Mutations in a nanobody designed against a bacterial DUF3764 protein

The target was a bacterial DUF3764 domain-containing protein.

Target sequence: MHCMSVTSVIKVKINVPFSQWAKDFDSELAAERHFEFGIKPLFRGVSTTDPSEIMIIHQHPEGAAGQFMGKYGEWIASHGVLLETAEVSEWSA

Starting nanobody, numbered sequentially along the chain: QVQLQESGGGLVQPGSSLRLSCAASGFTSGIKSSHWVRQAPGKGPEWVSSILKPWGFTNYATSVKGRFSISRDNPSKTLYLQMNSLRPEDSAVYYCAARTRSVADRTLSAFDYRGQGTQVTVSS

Predicted structure:
């Protein structure tokens, strides 16, 4: 099993105000669940031209983001994330 | 062009399980998400489930959560819907559908590709 670290860049739409979504994203529960999969949040922000579009940047072991989304995707959607709109890329250094 | 072909429908008793398959062929690289939509007689289309290409994100209609499971086998380009604990209200024509855009619209007009459907009938 290899443990390469990758960076995921995610753009996605939300159907709640950014401040409400960010409160959930910054919560202690979210931090615990990210930690469970070795996910380090590096950035979260909102588009300057579209208040419903957010960007998230995570650093995590390869494969971990998929495992996280498999376990917690419905929980993420419950915070207003429109998962069908997600655009994701992965990067290595 | 992408072609989608559903299979696995049939007539079953309440409480039974059934697995639907949807084989995709053609240029599938632009597909961003795959979906199951069903339509019962006299009703409009009802979105059932989605699986998103990145990470395999899945989502389900409230009416099927806990009973249905969507999955995709990437090597065979086949989408599946495992349907457990079937009820008479699950009776419908089930369509697989695919979208090349990253949008949340679940109406049939938002799908770039759709199969011809497979009939599922649940009756005692």
């Amino acid at each position: 099993m290899h443990c390469m670290s990758v960076t995921s860049v995610i753009k996605v739409k939300i159907n709640v105000p950014f401040s409400q979504w960010a409160k959930d994203f910054d919560s202690e529960l979210a931090a615990e669940r990210h930690f469970e999969f070795g996910i380090k949040p590096l950035f979260r922000g909102v588009s300057t031209t579209d208040p419903s579009e957010i960007m998230i940047i995570h650093q995590h072991p390869e494969g971990a983001a998929g495992q996280f989304m498999g376990k917690y995707g419905e929980w993420i959607a419950s915070h207003g994330v429109l998962l069908e709109t997600a655009e994701v890329s992965e990067w290595s250094a | 062009q992408v072609q989608l072909q559903e299979s696995g429908g049939g007539l079953v008793q309440p409480g039974s399980s059934l697995r639907l398959s949807c084989a995709a062929s053609g240029f599938t690289s632009g597909i961003k998400s795959s979906h199951w939509v069903r339509q019962a007689p006299g009703k409009g289309p009802e979105w059932v489930s989605s699986i998103l290409k990145p990470w395999g994100f899945t989502n389900y209609a409230t009416s099927v959560k806990g009973r249905f499971s969507i999955s995709r086998d990437n090597p065979s380009k086949t989408l599946y819907l495992q349907m457990n604990s079937l009820r008479p209200e699950d009776s419908a024509v089930y369509y697989c559908a695919a979208r090349t855009r990253s949008v949340a619209d679940r109406t049939l007009s938002a799908f770039d590709y759709r199969g011809q459907g497979t009939q599922v009938t649940v009756s005692s």

All structures and binding outcomes described here were predicted by computer, and none was measured in an experiment.

The first mutant carried V103I in CDR3, where Val103 only grazed the target's Glu84 and Thr85. It came out ahead of the starting design in the prediction and became the reference, the design on which further mutants were built and against which they were compared. Ile103 remained at the fringe of the interface, but the binder's Pro54 gained a contact with target Ala86, so the larger side chain may have acted indirectly on how the loops sat.

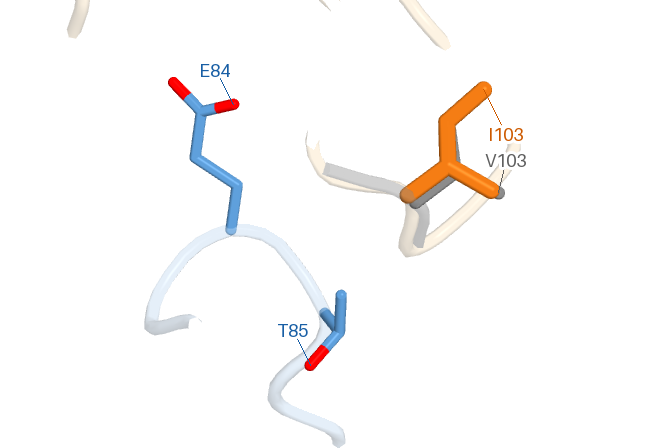
V103I beside target Glu84 and Thr85, with the old side chain in gray, the new one in orange and target residues in blue. Here and below, any dashes link polar atoms that lie close in one sampled model; the text follows the consensus of the predictions, so the two can differ.

P54M replaced the CDR2 proline that rested on target Ala86 and Val88. The predicted effect was strongly negative. No reliable bound structure emerged, possibly because a long, flexible methionine could not preserve the loop shape imposed by the proline ring.

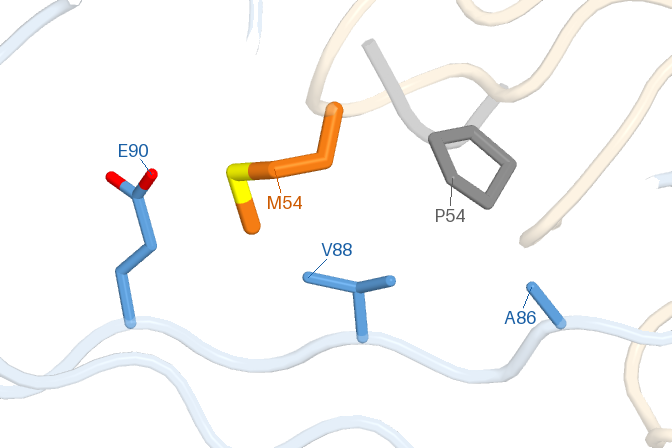
P54M with target Ala86, Val88 and Glu90.

F57W/R99G changed both Phe57 in CDR2, which lay against target Gly73 and Leu83, and Arg99 in CDR3, which formed a salt bridge with target Glu84. The pair was predicted to be very harmful. The mutant could not be placed on the target with confidence. Crowding by the indole, loss of the positive charge or a loop loosened by glycine might each have contributed.

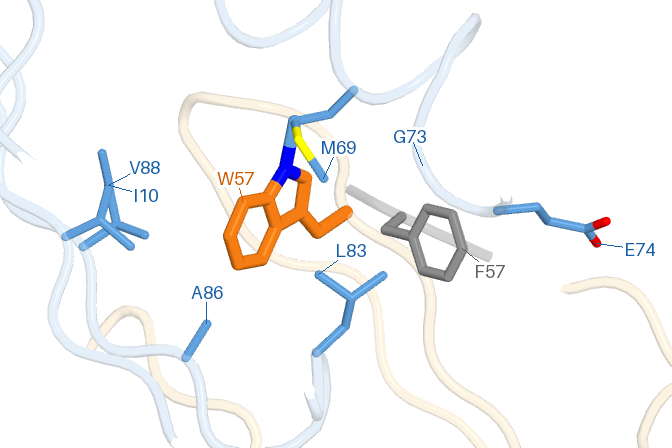
F57W among target residues including Met69, Gly73 and Leu83.

S102P/I103S altered neighbors in CDR3: Ser102 contacted target Thr85 and Glu87, while Ile103 brushed Glu84 and Thr85. This mutant came out behind in the prediction. Ser103 made a hydrogen bond to target Glu84, backbone to backbone, but Pro102 lost the contact with Glu87. The binder's Pro54 also parted from target Ala86, and its Arg99 lost the salt bridge. The new bond apparently did not repay these losses, although the two mutations could not be judged separately.

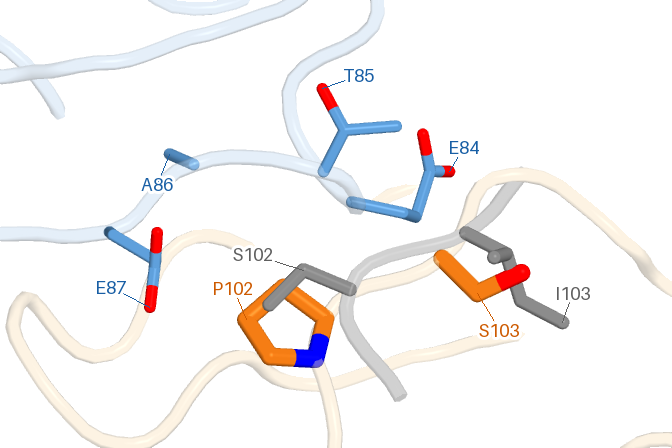
S102P/I103S alongside target Glu84, Thr85, Ala86 and Glu87.

D105R reversed the charge of a CDR3 aspartate that scarcely reached target Glu84. It was expected to hurt badly, and no convincing complex was obtained. A positive charge near a glutamate might seem attractive, and the marginal contact did not explain the result.

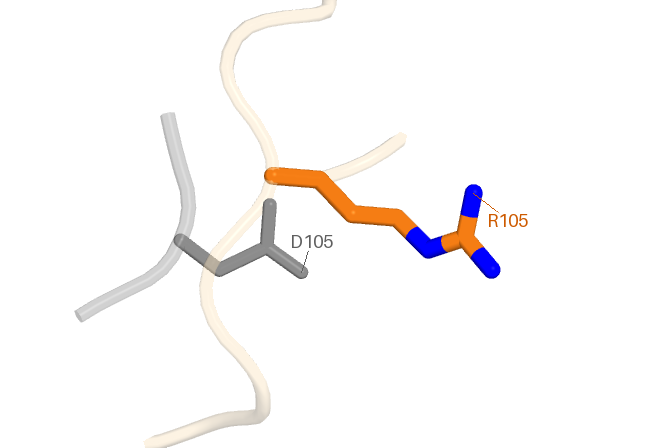
D105R laid onto the earlier design's pose, with no target residue close enough to be drawn.

A104K put lysine in place of a CDR3 alanine in light contact with target Glu84 and Thr85. The mutant fell far behind the reference in the prediction. Its binding mode was uncertain, perhaps because this part of the loop could not accommodate a long, charged side chain.

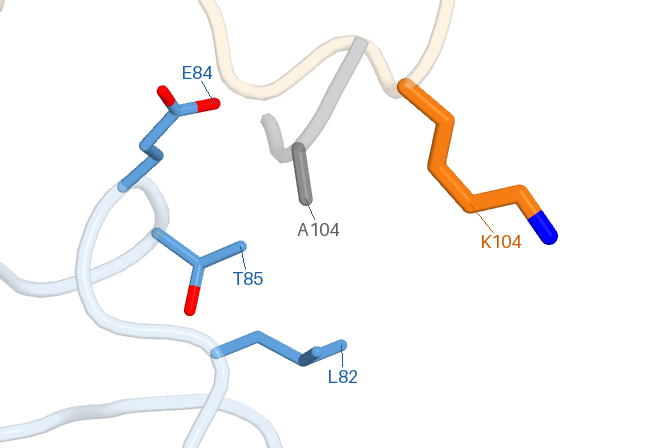
A104K laid onto the earlier design's pose, near target Leu82, Glu84 and Thr85.

F57R exchanged the CDR2 ring that covered target Gly73 and Leu83 for arginine. This was predicted to be highly harmful, and the nanobody found no well-defined position. Glycine and leucine offer a largely nonpolar surface, which probably suited a phenyl ring better than a charged group.

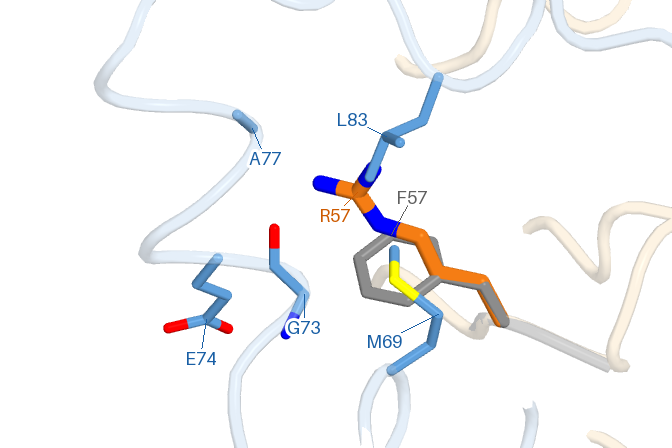
F57R laid onto the earlier design's pose, near target Gly73, Glu74 and Leu83.

F57Y/A104V added a hydroxyl to the same ring over target Gly73 and Leu83, and enlarged the CDR3 alanine that skimmed Glu84 and Thr85. The predicted effect was strongly positive, and this mutant became the reference. Tyr57 kept the partners of the phenylalanine, while Val104 added a faint contact with target Leu82. These small differences did not account for the size of the gain, and this comparison alone could not assign it to either mutation.

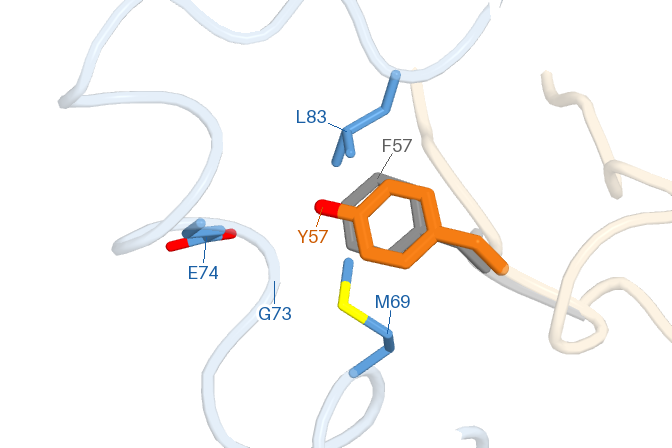
F57Y with target Met69, Gly73, Glu74 and Leu83.

W55S cut back the CDR2 tryptophan that nestled among target Ile10, Ala65, Gly66, Met69, Ala86 and Val88. The mutation was expected to hurt severely. No dependable complex remained. The indole had spanned a hydrophobic patch assembled from helix, strand and loop, which a small polar serine presumably left uncovered.

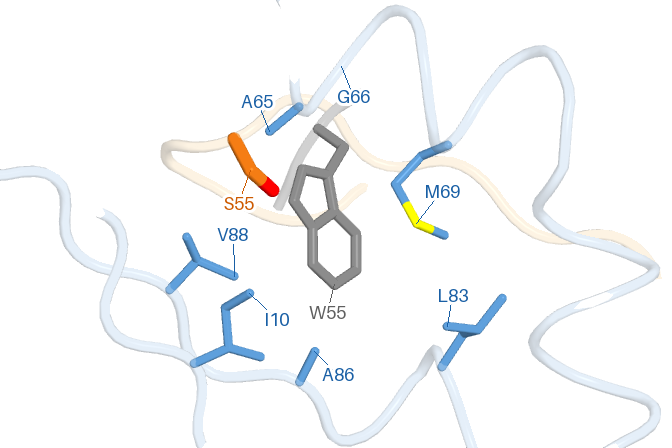
W55S amid target residues including Ile10, Ala65, Met69 and Val88.

L52V shortened a CDR2 leucine that leaned on target Leu83 and Glu84. In the prediction it came out far behind. Val52 still met Glu84 but no longer packed against Leu83, suggesting that the position needed leucine's reach as well as its hydrophobicity.

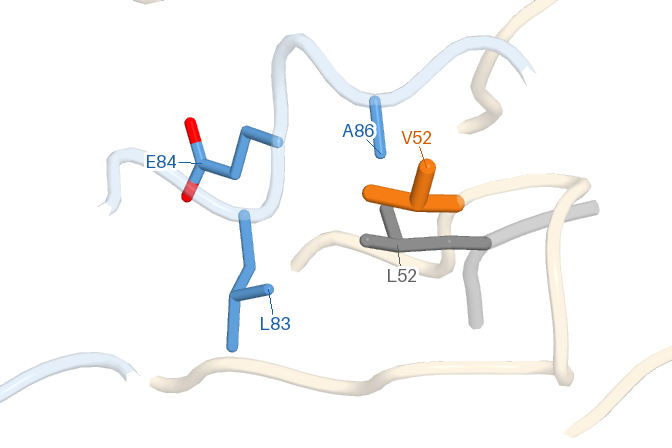
L52V next to target Leu83, Glu84 and Ala86.

P54E introduced an acid where the CDR2 proline met target Ala86 and Val88. Its predicted effect was negative. Glu54 retained both partners, so the cost may have come from a less constrained backbone or from a charge placed against nonpolar residues. The contacts did not explain why glutamate kept a defined complex when methionine, in an earlier reference, had not.

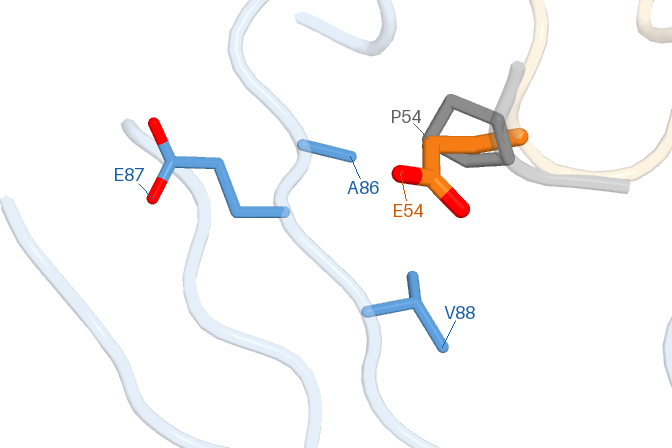
P54E beside target Ala86, Glu87 and Val88.

L52Y/W55L enlarged the CDR2 residue lying on target Leu83 and Glu84 and shrank the one covering the patch around Ile10, Met69 and Val88. Together they were predicted to be very harmful. No trustworthy arrangement of the two proteins was found. Tyrosine may have been too bulky, leucine too small, or both.

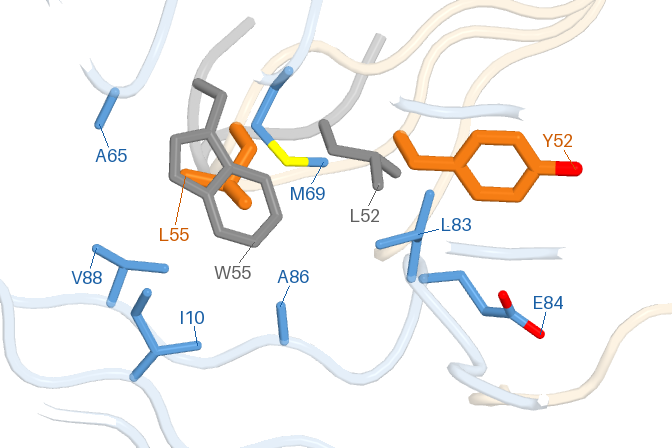
L52Y/W55L with target residues including Ile10, Met69, Leu83 and Glu84.

W55Q placed glutamine at the site of the binder's Trp55, over that same hydrophobic patch. The predicted effect was large and negative, and the bound geometry was left unresolved. Glutamine is longer than serine and, like tryptophan, can donate a hydrogen bond, so the missing property was probably the broad nonpolar face of the indole.

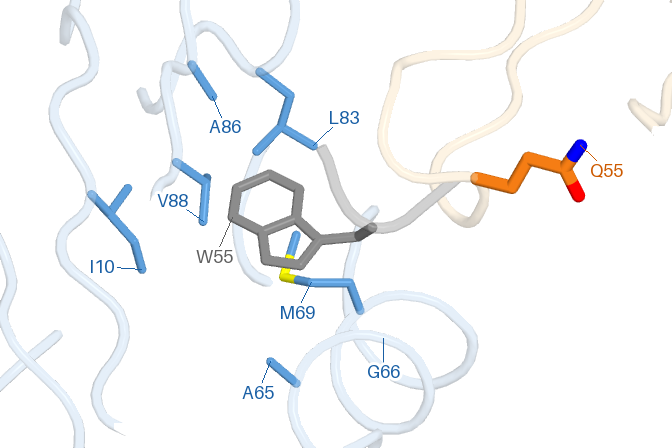
W55Q laid onto the earlier design's pose, near target Ile10, Ala65, Met69 and Val88.

R99K swapped one basic residue for another at the CDR3 position that paired with target Glu84. It was expected to help and was carried forward in the new reference. Lys99 preserved the salt bridge. Its more compact charged group may have fitted better near a glutamate that also engaged the binder's Arg106, although the contacts themselves showed no difference.

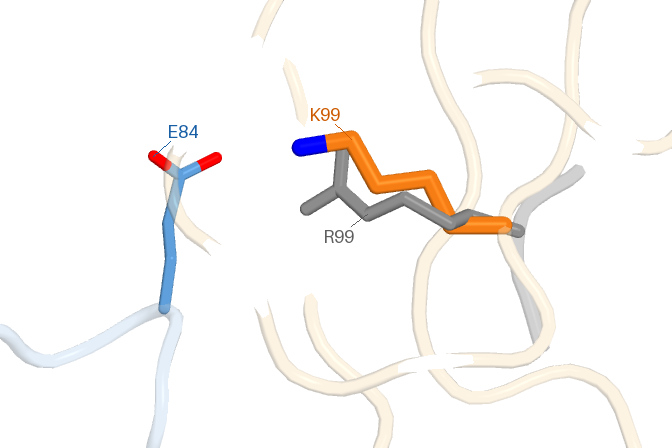
R99K and target Glu84.

S50R/Y57D brought two charges into CDR2, replacing Ser50, which hardly touched target Glu84, and Tyr57, which sat on Gly73 and Leu83. The mutant came out far behind in the prediction and had no credible placement on the target. Removing the ring could have cost nonpolar packing, and Arg50 could have crowded the interface, but neither mutation was tested alone.

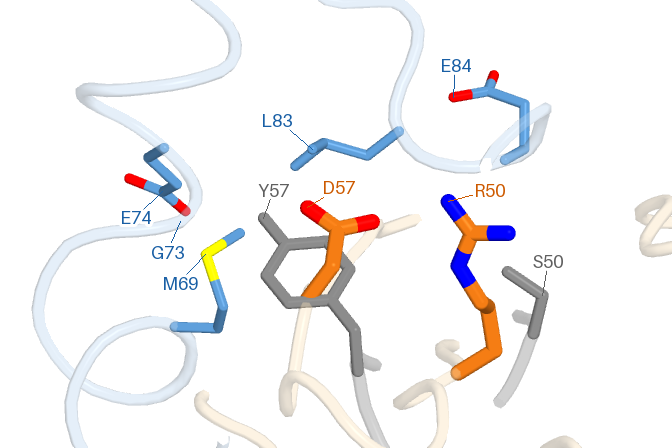
S50R/Y57D near target Gly73, Glu74, Leu83 and Glu84.

S102D put a carboxylate at the CDR3 position that contacted target Thr85 and Glu87. It was predicted to be severely harmful. The complex could not be modelled reliably, and repulsion from target Glu87, with Glu84 also nearby, was a plausible cause.

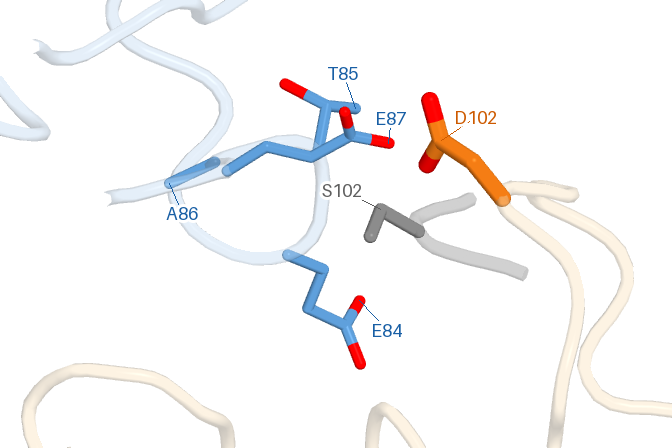
S102D laid onto the earlier design's pose, beside target Glu84, Thr85 and Glu87.

Y57F removed the hydroxyl from the CDR2 ring on target Gly73 and Leu83, leaving the binder's Val104 and Lys99 in place. The predicted effect was strongly negative. Phe57 touched the same residues, so the contacts gave no reason for the loss. This single mutation did isolate the hydroxyl as important, suggesting that tyrosine had contributed to the gain from F57Y/A104V. A polar interaction near target Glu74 was conceivable but was not established.

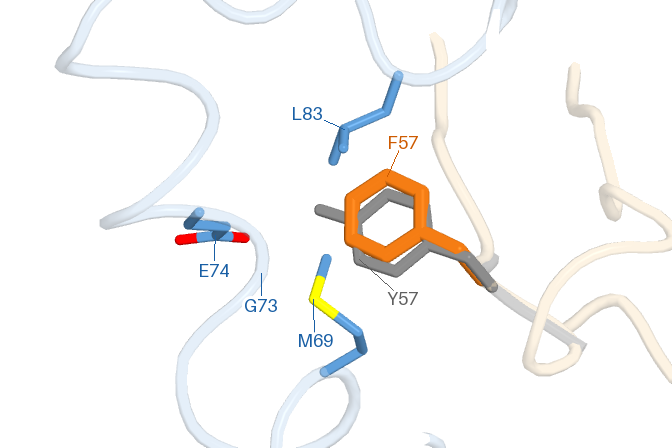
Y57F with target Met69, Gly73, Glu74 and Leu83.

W55S was tried again, now in the reference containing Lys99, removing the indole from the target patch around Ile10, Met69 and Val88. It was once more expected to hurt greatly, and no clear binding mode appeared. The change in CDR3 evidently could not make up for the lost hydrophobic packing.

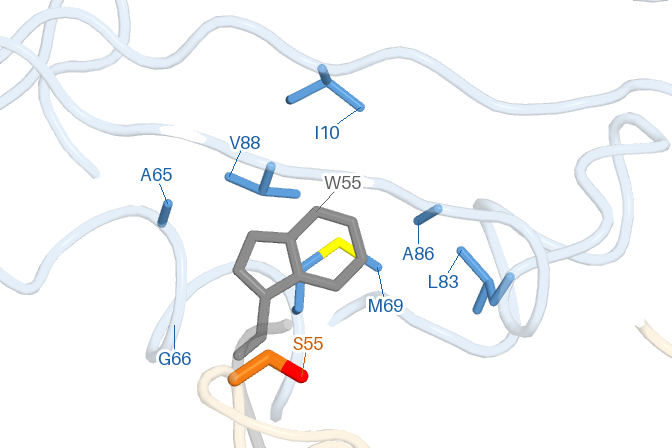
W55S laid onto the earlier design's pose, among target Ile10, Gly66, Met69 and Val88.

The best design of the series carried F57Y/R99K/V103I/A104V. It came out far ahead of the starting nanobody in the prediction, and its interface was modelled with confidence.

Its sequence: QVQLQESGGGLVQPGSSLRLSCAASGFTSGIKSSHWVRQAPGKGPEWVSSILKPWGYTNYATSVKGRFSISRDNPSKTLYLQMNSLRPEDSAVYYCAAKTRSIVDRTLSAFDYRGQGTQVTVSS

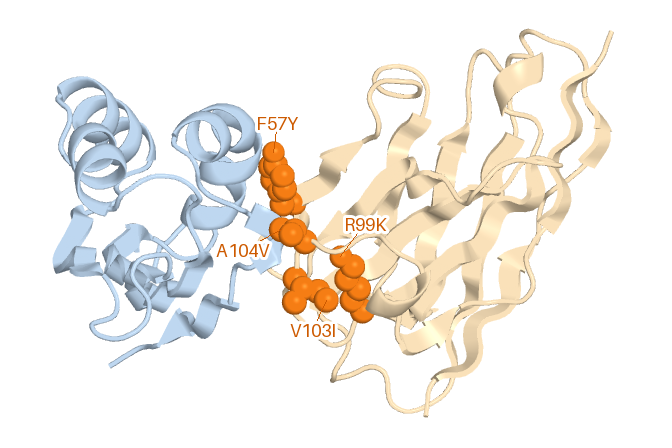
The whole final complex, with the target in pale blue, the binder in pale orange and the side chains that differ from the start as orange spheres.

Against this target, the predictions favored a binder whose CDR2 covered the nonpolar surface with side chains of particular shapes. Trp55 supplied a broad ring for target Ile10, Ala65, Gly66, Met69, Ala86 and Val88. Leu52 had the length to reach target Leu83, and the rigid Pro54 lay on Ala86 and Val88. At position 57, over target Gly73 and Leu83, tyrosine was strongly preferred even to phenylalanine.

The favored design also met the target's acidic residues with well-placed positive charges. Its Lys99, preferred to arginine, and its Arg106 formed salt bridges with target Glu84, while framework Lys65 paired with target Glu74, though positions 65 and 106 were never varied. The small, neutral Ser102 suited target Thr85 and Glu87. At the edge of the interface, isoleucine was preferred to valine at binder position 103, and Val104 was compatible with the best design, its own contribution untested.

The predictions argued against shrinking the binder's Trp55 or Leu52, replacing Pro54, removing the ring or hydroxyl of Tyr57, and putting an acid at position 102. They also gave no support to adding positive charge wherever a glutamate lay near, since arginine at 57 or 105 and lysine at 104 were each expected to hurt badly.